# Side-chain swaps in a minibinder against a Burkholderiales thioredoxin-like protein

Target, a thioredoxin-like fold domain-containing protein from Burkholderiales (possibly one domain of it): MAPATPTALPTPASLRGAAQAAAALGEPLVVMTTLAGCPYCDLVRNHHLLPMRRAGQVQAVQIDTRDRASNLQGFHGETTTPAEQAGVWKARFTPTVLFLGPQGQELAERLVGVAVADFYGEYLDTRLQEARKRLR

Starting design, an 86-residue minibinder: GELSEEAMRAIYEILYMLYLFIEGMSEGEFVREVSPLIRRLRRLAPGESTEELERMIRKQYYRHLVVEEDDEEFFEFLLRVFRENQ

Co-folded model of the target and the binder:
């Protein structure tokens, strides 16, 4: 019997498409940059983003900042990779959580790393509230 | 062996200072900010040799940062600061 596949956030084929779909719901696209073996990436994903996504409370995706092989459509229709896009964002430190509008604009201050783990959920909720206001 | 959660957190904070150094923090400011974190790590892991801690810092470096070829000089500078704080 094969073991259950570990749960991960979706990896988008298109940032523009994902962000437009989120904006149609009045939500930012929440993007987490991640790397394999990153314990704080696992913490943010497992304690916060996955439960919220399952509850329909966030439109969250992930990108692997070392992935130079996968095609990714950018916000202006260009073809890029997750690694290239993370470079454009200067999101080289993982995890970084971005709150993006349909044109790729940052709707709230990004979260870089995990400053105080016990308060991460509150930081996330505050950013989401700010981003939603910017979308109306 | 295995480092405590507090020691691993100290490594994470050291790597965050390295990230700020790569992004433009001056050498002097980096040394001032990272030195107390190095001392804290050594206190949290008193049974670990300098070499063992360096291996762990390098391992965690690759887990938290996308590494560009030009960034290696900054990491090597961190290791020099680490060795000099004995």
């Amino acid at each position: 019997m094969a073991p259950a596949t570990p749960t991960a956030l979706p990896t988008p084929a298109s940032l523009r498409g994902a962000a437009q779909a989120a904006a149609a719901l009045g939500e930012p696209l929440v993007v987490m940059t991640t790397l394999a073996g990153c314990p704080y990436c696992d913490l943010v994903r497992n304690h916060h983003l996955l439960p919220m996504r399952r509850a329909g409370q966030v439109q969250a995706v992930q990108i692997d900042t070392r992935d130079r092989a996968s095609n990714l459509q950018g916000f202006h229709g260009e073809t890029t990779t997750p690694a290239e896009q993370a470079g454009v964002w200067k999101a080289r430190f993982t995890p970084t959580v971005l709150f993006l509008g349909p044109q790729g604009q940052e709707l709230a201050e990004r979260l870089v790393g995990v400053a105080v783990a016990d308060f991460y959920g509150e930081y996330l909720d505050t950013r989401l509230q700010e981003a939603r206001k910017r979308l109306r | 062996g295995e480092l405590s959660e507090e020691a691993m957190r100290a490594i994470y904070e050291i790597l965050y200072m390295l990230y700020l150094f790569i992004e433009g923090m001056s050498e002097g400011e980096f040394v001032r900010e990272v030195s107390p974190l190095i001392r804290r790590l050594r206190r949290l892991a008193p049974g670990e040799s300098t070499e063992e801690l360096e291996r762990m810092i390098r391992k965690q470096y690759y887990r938290h940062l996308v590494v560009e070829e030009d960034d290696e000089e900054f990491f090597e500078f961190l290791l020099r600061v680490f060795r000099e704080n004995q």

The site consists mostly of loops. It spans the target's Leu35 to Tyr40, Thr65 to Arg68, Lys90 to Pro95 and Val112 to Ala117, mixing nonpolar and basic side chains. The binder faces it with helix 1, helix 3 and the loop that follows.

All structures and binding outcomes here come from prediction, not measurement. Each candidate is built from, and compared with, the parent sequence, the best design at that point. Residues belong to the binder unless assigned to the target.

## 1. Y16N + Y19H

With Y16N + Y19H, the candidate ranks far worse. In helix 1 of the starting design, both tyrosines rest against target Phe93, and Tyr16 also meets target Val112. The candidate has no reliable placement, possibly because smaller polar side chains cover this nonpolar patch poorly.

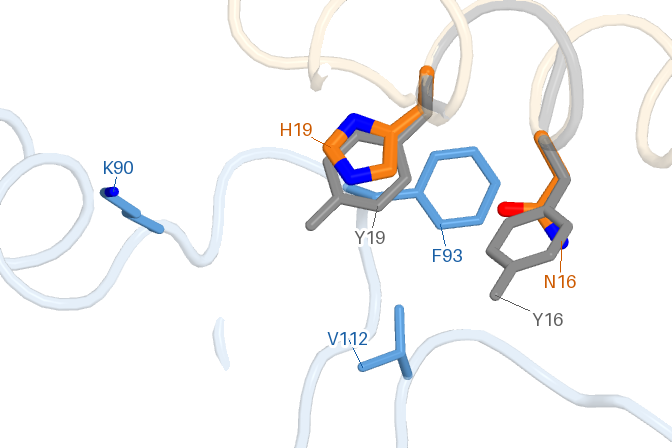
Y16N + Y19H laid onto the earlier pose near target Lys90, Phe93 and Val112, with old side chains gray, new ones orange and target residues blue. The close-ups each come from a single predicted structure, whose polar contacts are dashed; some don't hold up in repeat predictions, and the text doesn't count them.

## 2. R63I + H64Y

R63I + H64Y greatly improves the modelled interface. In helix 3, Arg63 contacts target Gly37, whereas Ile63 lies against target Cys38. The ring at position 64 shifts from target Tyr40 and Phe93 to target Cys38, Pro39 and Tyr40, while its backbone stays hydrogen-bonded to target Thr94. Better nonpolar packing may explain the gain, and both swaps enter the parent sequence.

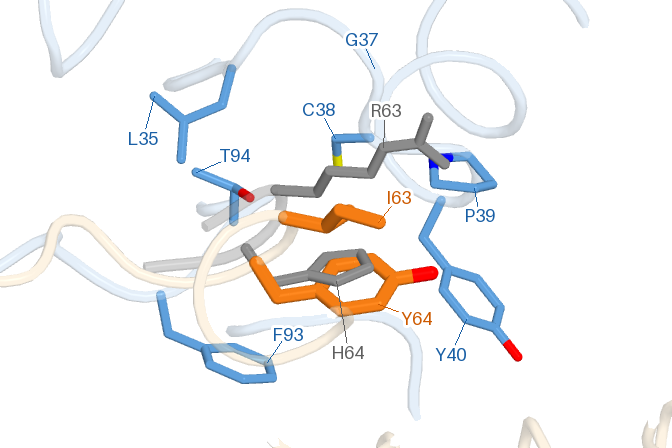
R63I + H64Y with target Gly37 to Tyr40, Phe93 and Thr94.

## 3. V67R

V67R is strongly disfavored by the calculation. Loop residue Val67 has no stable target contact, and Arg67 only grazes target Arg68. Neighboring Val66 loses its backbone hydrogen bond with target Arg92, suggesting that positive charge unsettles the loop beside these arginines.

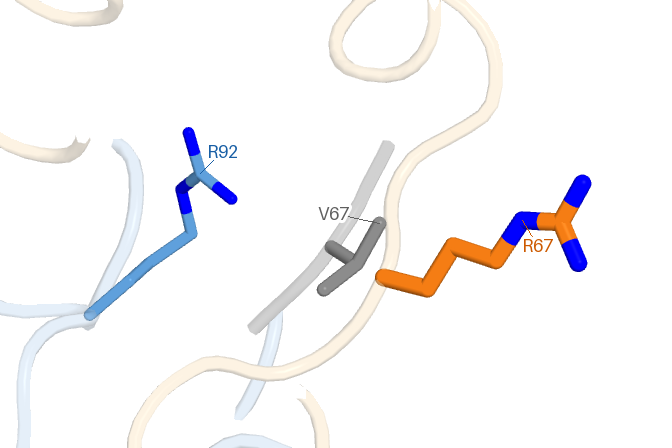
V67R beside target Arg92.

## 4. Y64H + F82L

Under Y64H + F82L, the modelled interface deteriorates sharply. His64 keeps target Pro39 and Thr94 but gives up target Cys38 and Tyr40. Position 82, in helix 4, has no lasting target contact either way, so the smaller ring is the likelier cause.

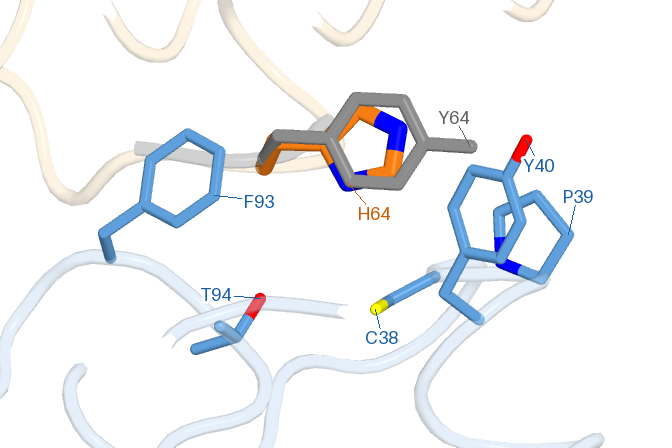
Y64H with target Cys38, Pro39, Tyr40 and Thr94.

## 5. Y62F + Y64F + D71N

Y62F + Y64F + D71N is expected to reduce affinity substantially. Phe62 retains the backbone hydrogen bond to target Arg66, and Phe64 preserves the ring's packing but loses one backbone bond to target Thr94. In helix 4, Asn71 forfeits the salt bridge of Asp71 to target Arg92, which also loses its backbone bond with Val66. Any of these losses could contribute.

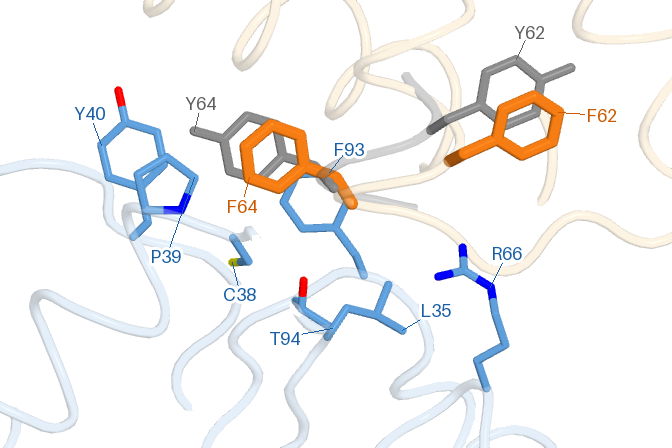
Y62F + Y64F with target Cys38, Tyr40, Arg66 and Thr94.

## 6. L15Y + Y19D + Y64G

L15Y + Y19D + Y64G ranks far below the parent sequence, with no dependable binding geometry. Gly64 removes the ring covering target Cys38 to Tyr40, Asp19 removes one from target Phe93, and Tyr15 adds bulk where leucine just reaches that same residue. Lost aromatic packing is a plausible cause.

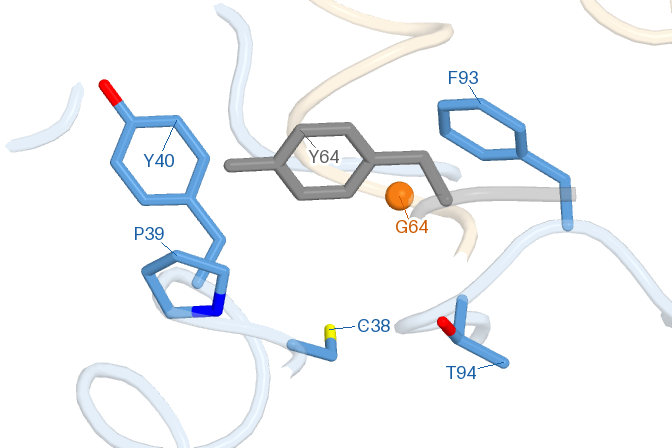
Y64G with target Cys38 to Tyr40, Phe93 and Thr94.

## 7. F82L

F82L alone leaves the ranking essentially unchanged and is not retained. Neither side chain consistently touches the target. This points to Y64H as the damaging swap in candidate 4.

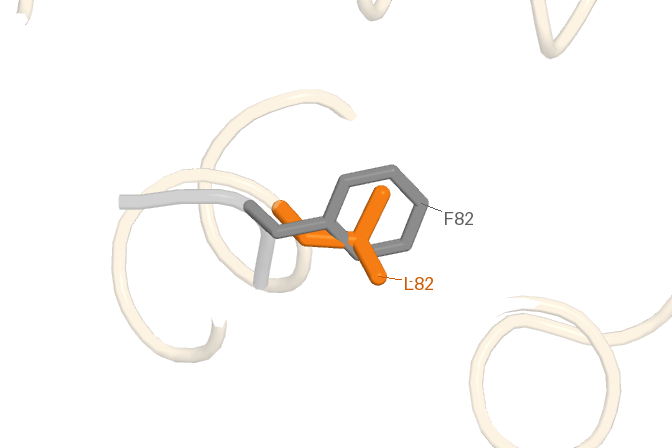
F82L, with no target residue close enough to draw.

## 8. Y16V + K59E + Y62F

Y16V + K59E + Y62F is favored by the calculation and gives the new parent sequence. Val16 keeps target Phe93 but releases target Val112. Elsewhere in helix 1, Tyr12, Leu15 and Tyr19 gain packing against target Val114, Phe93 and Lys90, respectively. Position 59 stays off the interface, Phe62 only brushes target Arg66, and Val66 loses some contacts. A smaller nonpolar residue at 16 may let the helix settle better, although no swap is isolated.

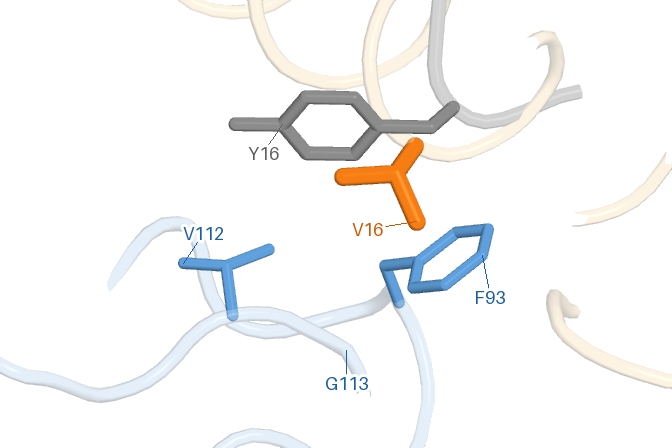
Y16V with target Phe93, Val112 and Gly113.

## 9. R9K

R9K ranks about level with the parent sequence and is not adopted. Arginine and lysine at this helix 1 position both merely skim target Tyr40 and Ala115, consistent with a peripheral site that tolerates a like-charged swap.

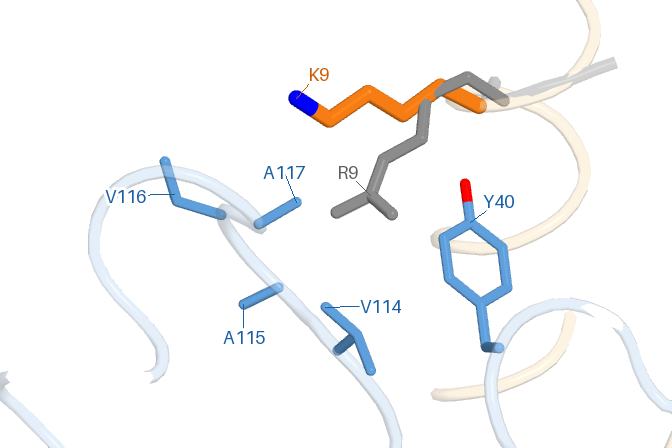
R9K with target Tyr40 and Val114 to Ala117.

## 10. Y19D + E68D

For Y19D + E68D, a large drop in affinity is predicted, and the binder cannot be placed reliably. Tyr19 normally lies across target Lys90, Arg92 and Phe93 and hydrogen-bonds to that loop's backbone, while Glu68 forms a salt bridge with target Arg92. Aspartate probably cannot replace the ring at 19 and may be too short at 68.

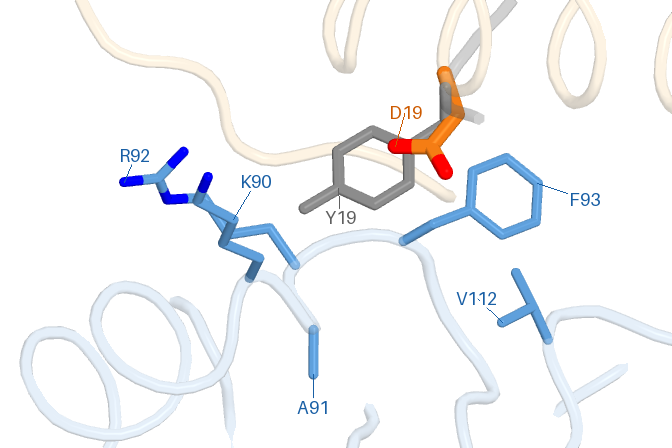
Y19D with target Lys90, Arg92 and Phe93.

## 11. R9E + Y19D

R9E + Y19D ranks much worse. Glu9 remains marginal, near target Tyr40. Asp19 still touches target Phe93 but loses the packing and hydrogen bonds to target Lys90 and Arg92. Negative charge appears no substitute for tyrosine's reach, even beside basic residues, though Glu9 may share responsibility.

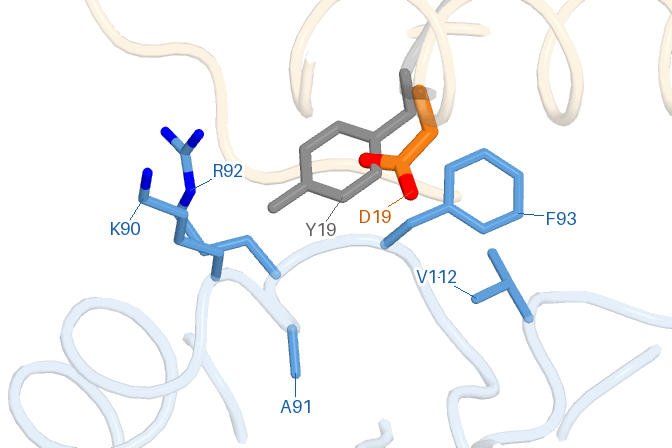
Y19D beside target Lys90 to Phe93 and Val112.

## 12. Y12W + E23Q + Y64G

Y12W + E23Q + Y64G is heavily disfavored and yields no trustworthy model of the complex. Tyr12 fits among target Tyr40, Phe93, Gly113 and Val114, where tryptophan may be too large. Gln23 lacks the charge that pairs Glu23 with target Arg92, and Gly64 has no ring to pack. These effects cannot be separated.

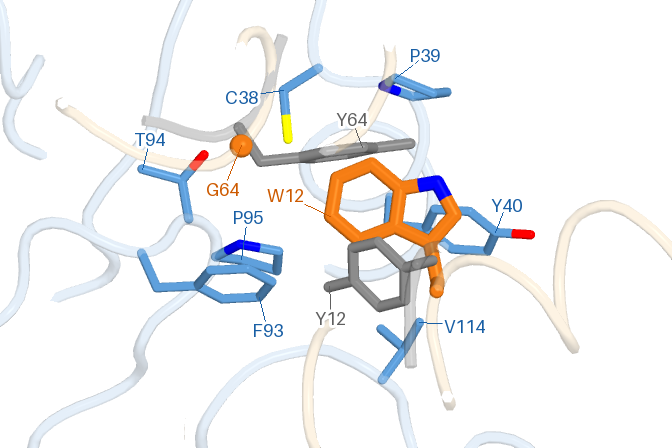
Y12W + Y64G with target Cys38, Tyr40, Phe93 and Val114.

## 13. E23W

E23W by itself makes the modelled interface deteriorate markedly. Trp23, in helix 1, still leans on target Lys90, but the salt bridge to target Arg92 disappears, along with packing by Tyr19 and a hydrogen bond from Val66 to that arginine. Glutamate may hold the arginine in position for these other partners.

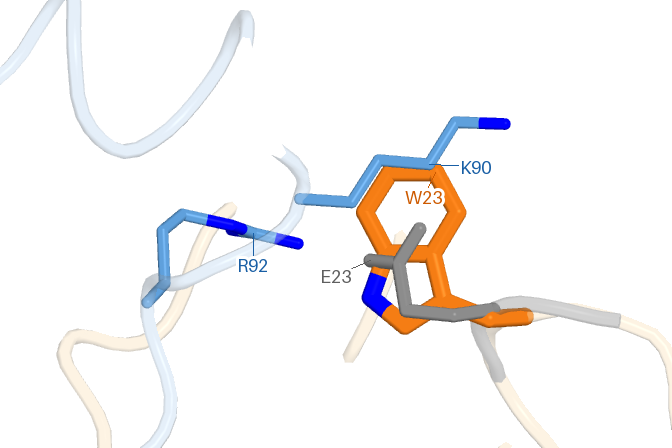
E23W with target Lys90 and Arg92.

## 14. R9F + L15V

R9F + L15V is expected to reduce affinity greatly, and no credible placement emerges. Arg9 has only glancing contacts, whereas Leu15 sits against target Phe93. Valine is shorter and less suited to helices, which could matter, as could losing the charge at position 9.

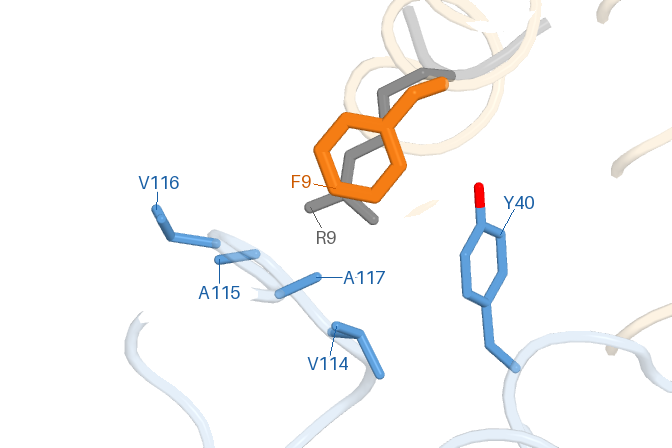
R9F with target Tyr40 and Val114 to Ala117.

## 15. R9Y + I22Q

The R9Y + I22Q candidate ranks worse. Tyr9 gains packing against target Tyr40 and hydrogen bonds to the backbone of target Val114 and Ala115. In helix 1, Gln22 loses only the faint contact of Ile22 with target Arg92. The contacts do not explain the decline.

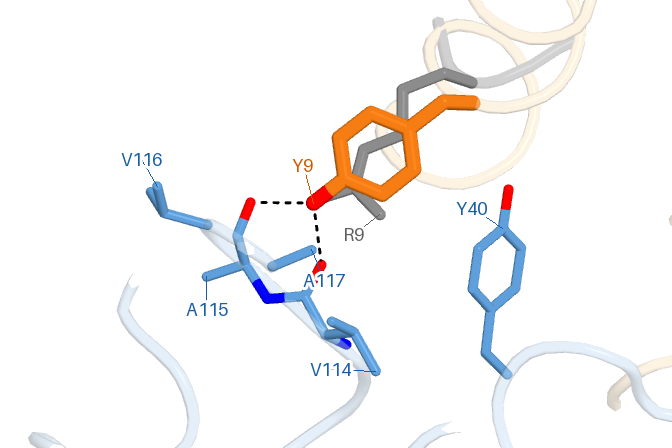
R9Y with target Tyr40, Val114 and Ala115.

## 16. L20I + Y64H

L20I + Y64H is disfavored by the calculation. Position 20, in helix 1, has no persistent target contact with either side chain. His64 keeps target Tyr40 and Phe93 but no longer covers target Cys38 and Pro39, which may account for the result.

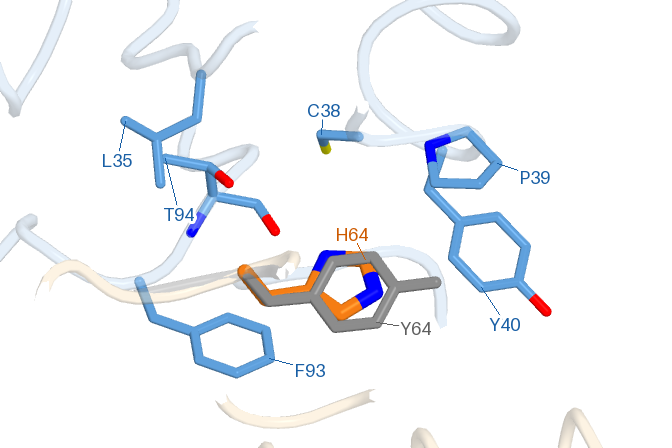
Y64H with target Cys38, Pro39, Tyr40 and Phe93.

## 17. F82L

F82L, now made alongside the swaps of candidate 8, ranks better and joins the parent sequence. Neither Phe82 nor Leu82 engages the target, so contacts offer no explanation. Since this swap is neutral in candidate 7, any benefit may be indirect and depend on the surrounding sequence.

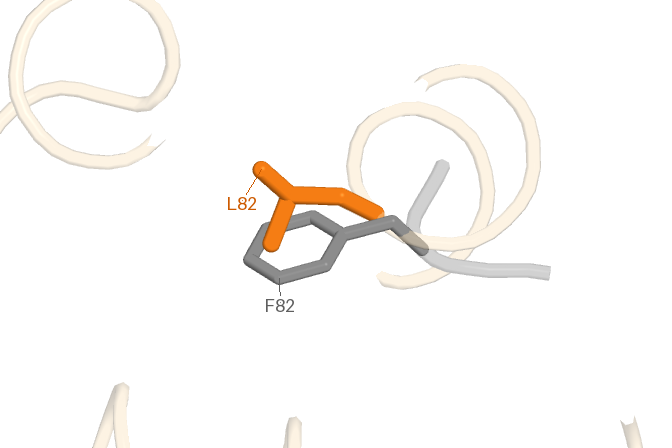
F82L, with no target residue near enough to show.

## 18. Y64H

With Y64H alone, the modelled interface deteriorates severely. His64 adds a hydrogen bond to the backbone of target Thr94 but withdraws from target Cys38 and Pro39. Every Y64H candidate loses the ring's contact with that cysteine, suggesting that tyrosine's broader coverage outweighs the added bond.

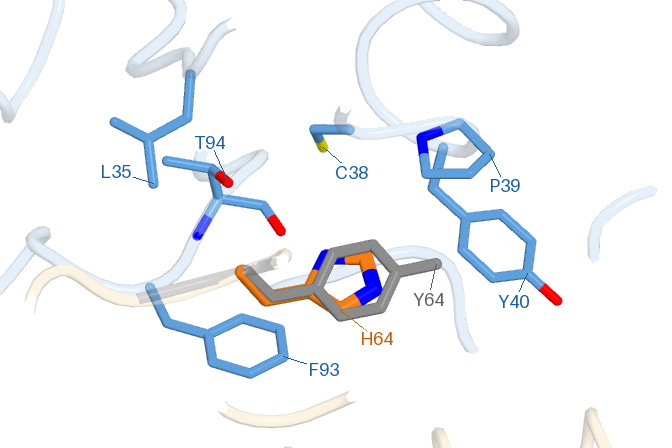
Y64H with target Cys38, Pro39, Phe93 and Thr94.

## The final design and what the target favors

Candidate 17 is the best overall. It carries Y16V + K59E + Y62F + R63I + H64Y + F82L, ranks far better than the start and has a confidently predicted interface.

Final sequence: GELSEEAMRAIYEILVMLYLFIEGMSEGEFVREVSPLIRRLRRLAPGESTEELERMIREQYFIYLVVEEDDEEFFEFLLRVLRENQ

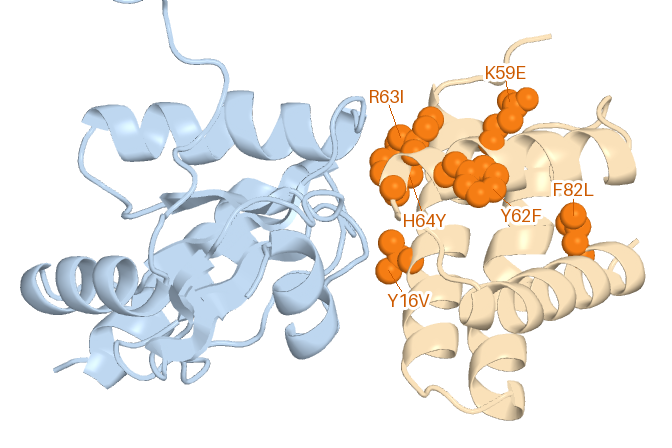
The final complex, with the target pale blue, the binder pale orange and side chains that differ from the start as orange spheres.

The predictions favor nonpolar packing around target Phe93, supplied by Tyr12, Leu15, Val16, Tyr19 and Tyr64. Tyr12 and Tyr19 also hydrogen-bond to the target's backbone. The evidence is clearest for tyrosine over histidine at 64, where the ring covers target Cys38 to Tyr40 and the backbone pairs with target Thr94. Preferences at 12, 15, 16 and 19 rest on combined swaps.

They also favor acidic partners for target Arg92: Glu23, Glu68 and Asp71, of which only Glu23 is tested alone. Leu65 and the backbone of Val66 complete the contacts around that arginine.

The calculation disfavors arginine at 67, tryptophan at 23 and histidine at 64, as well as combinations that put small polar residues at 19 or glycine at 64. Position 9 tolerates either arginine or lysine, and extra hydrogen bonds alone do not ensure a better predicted interface.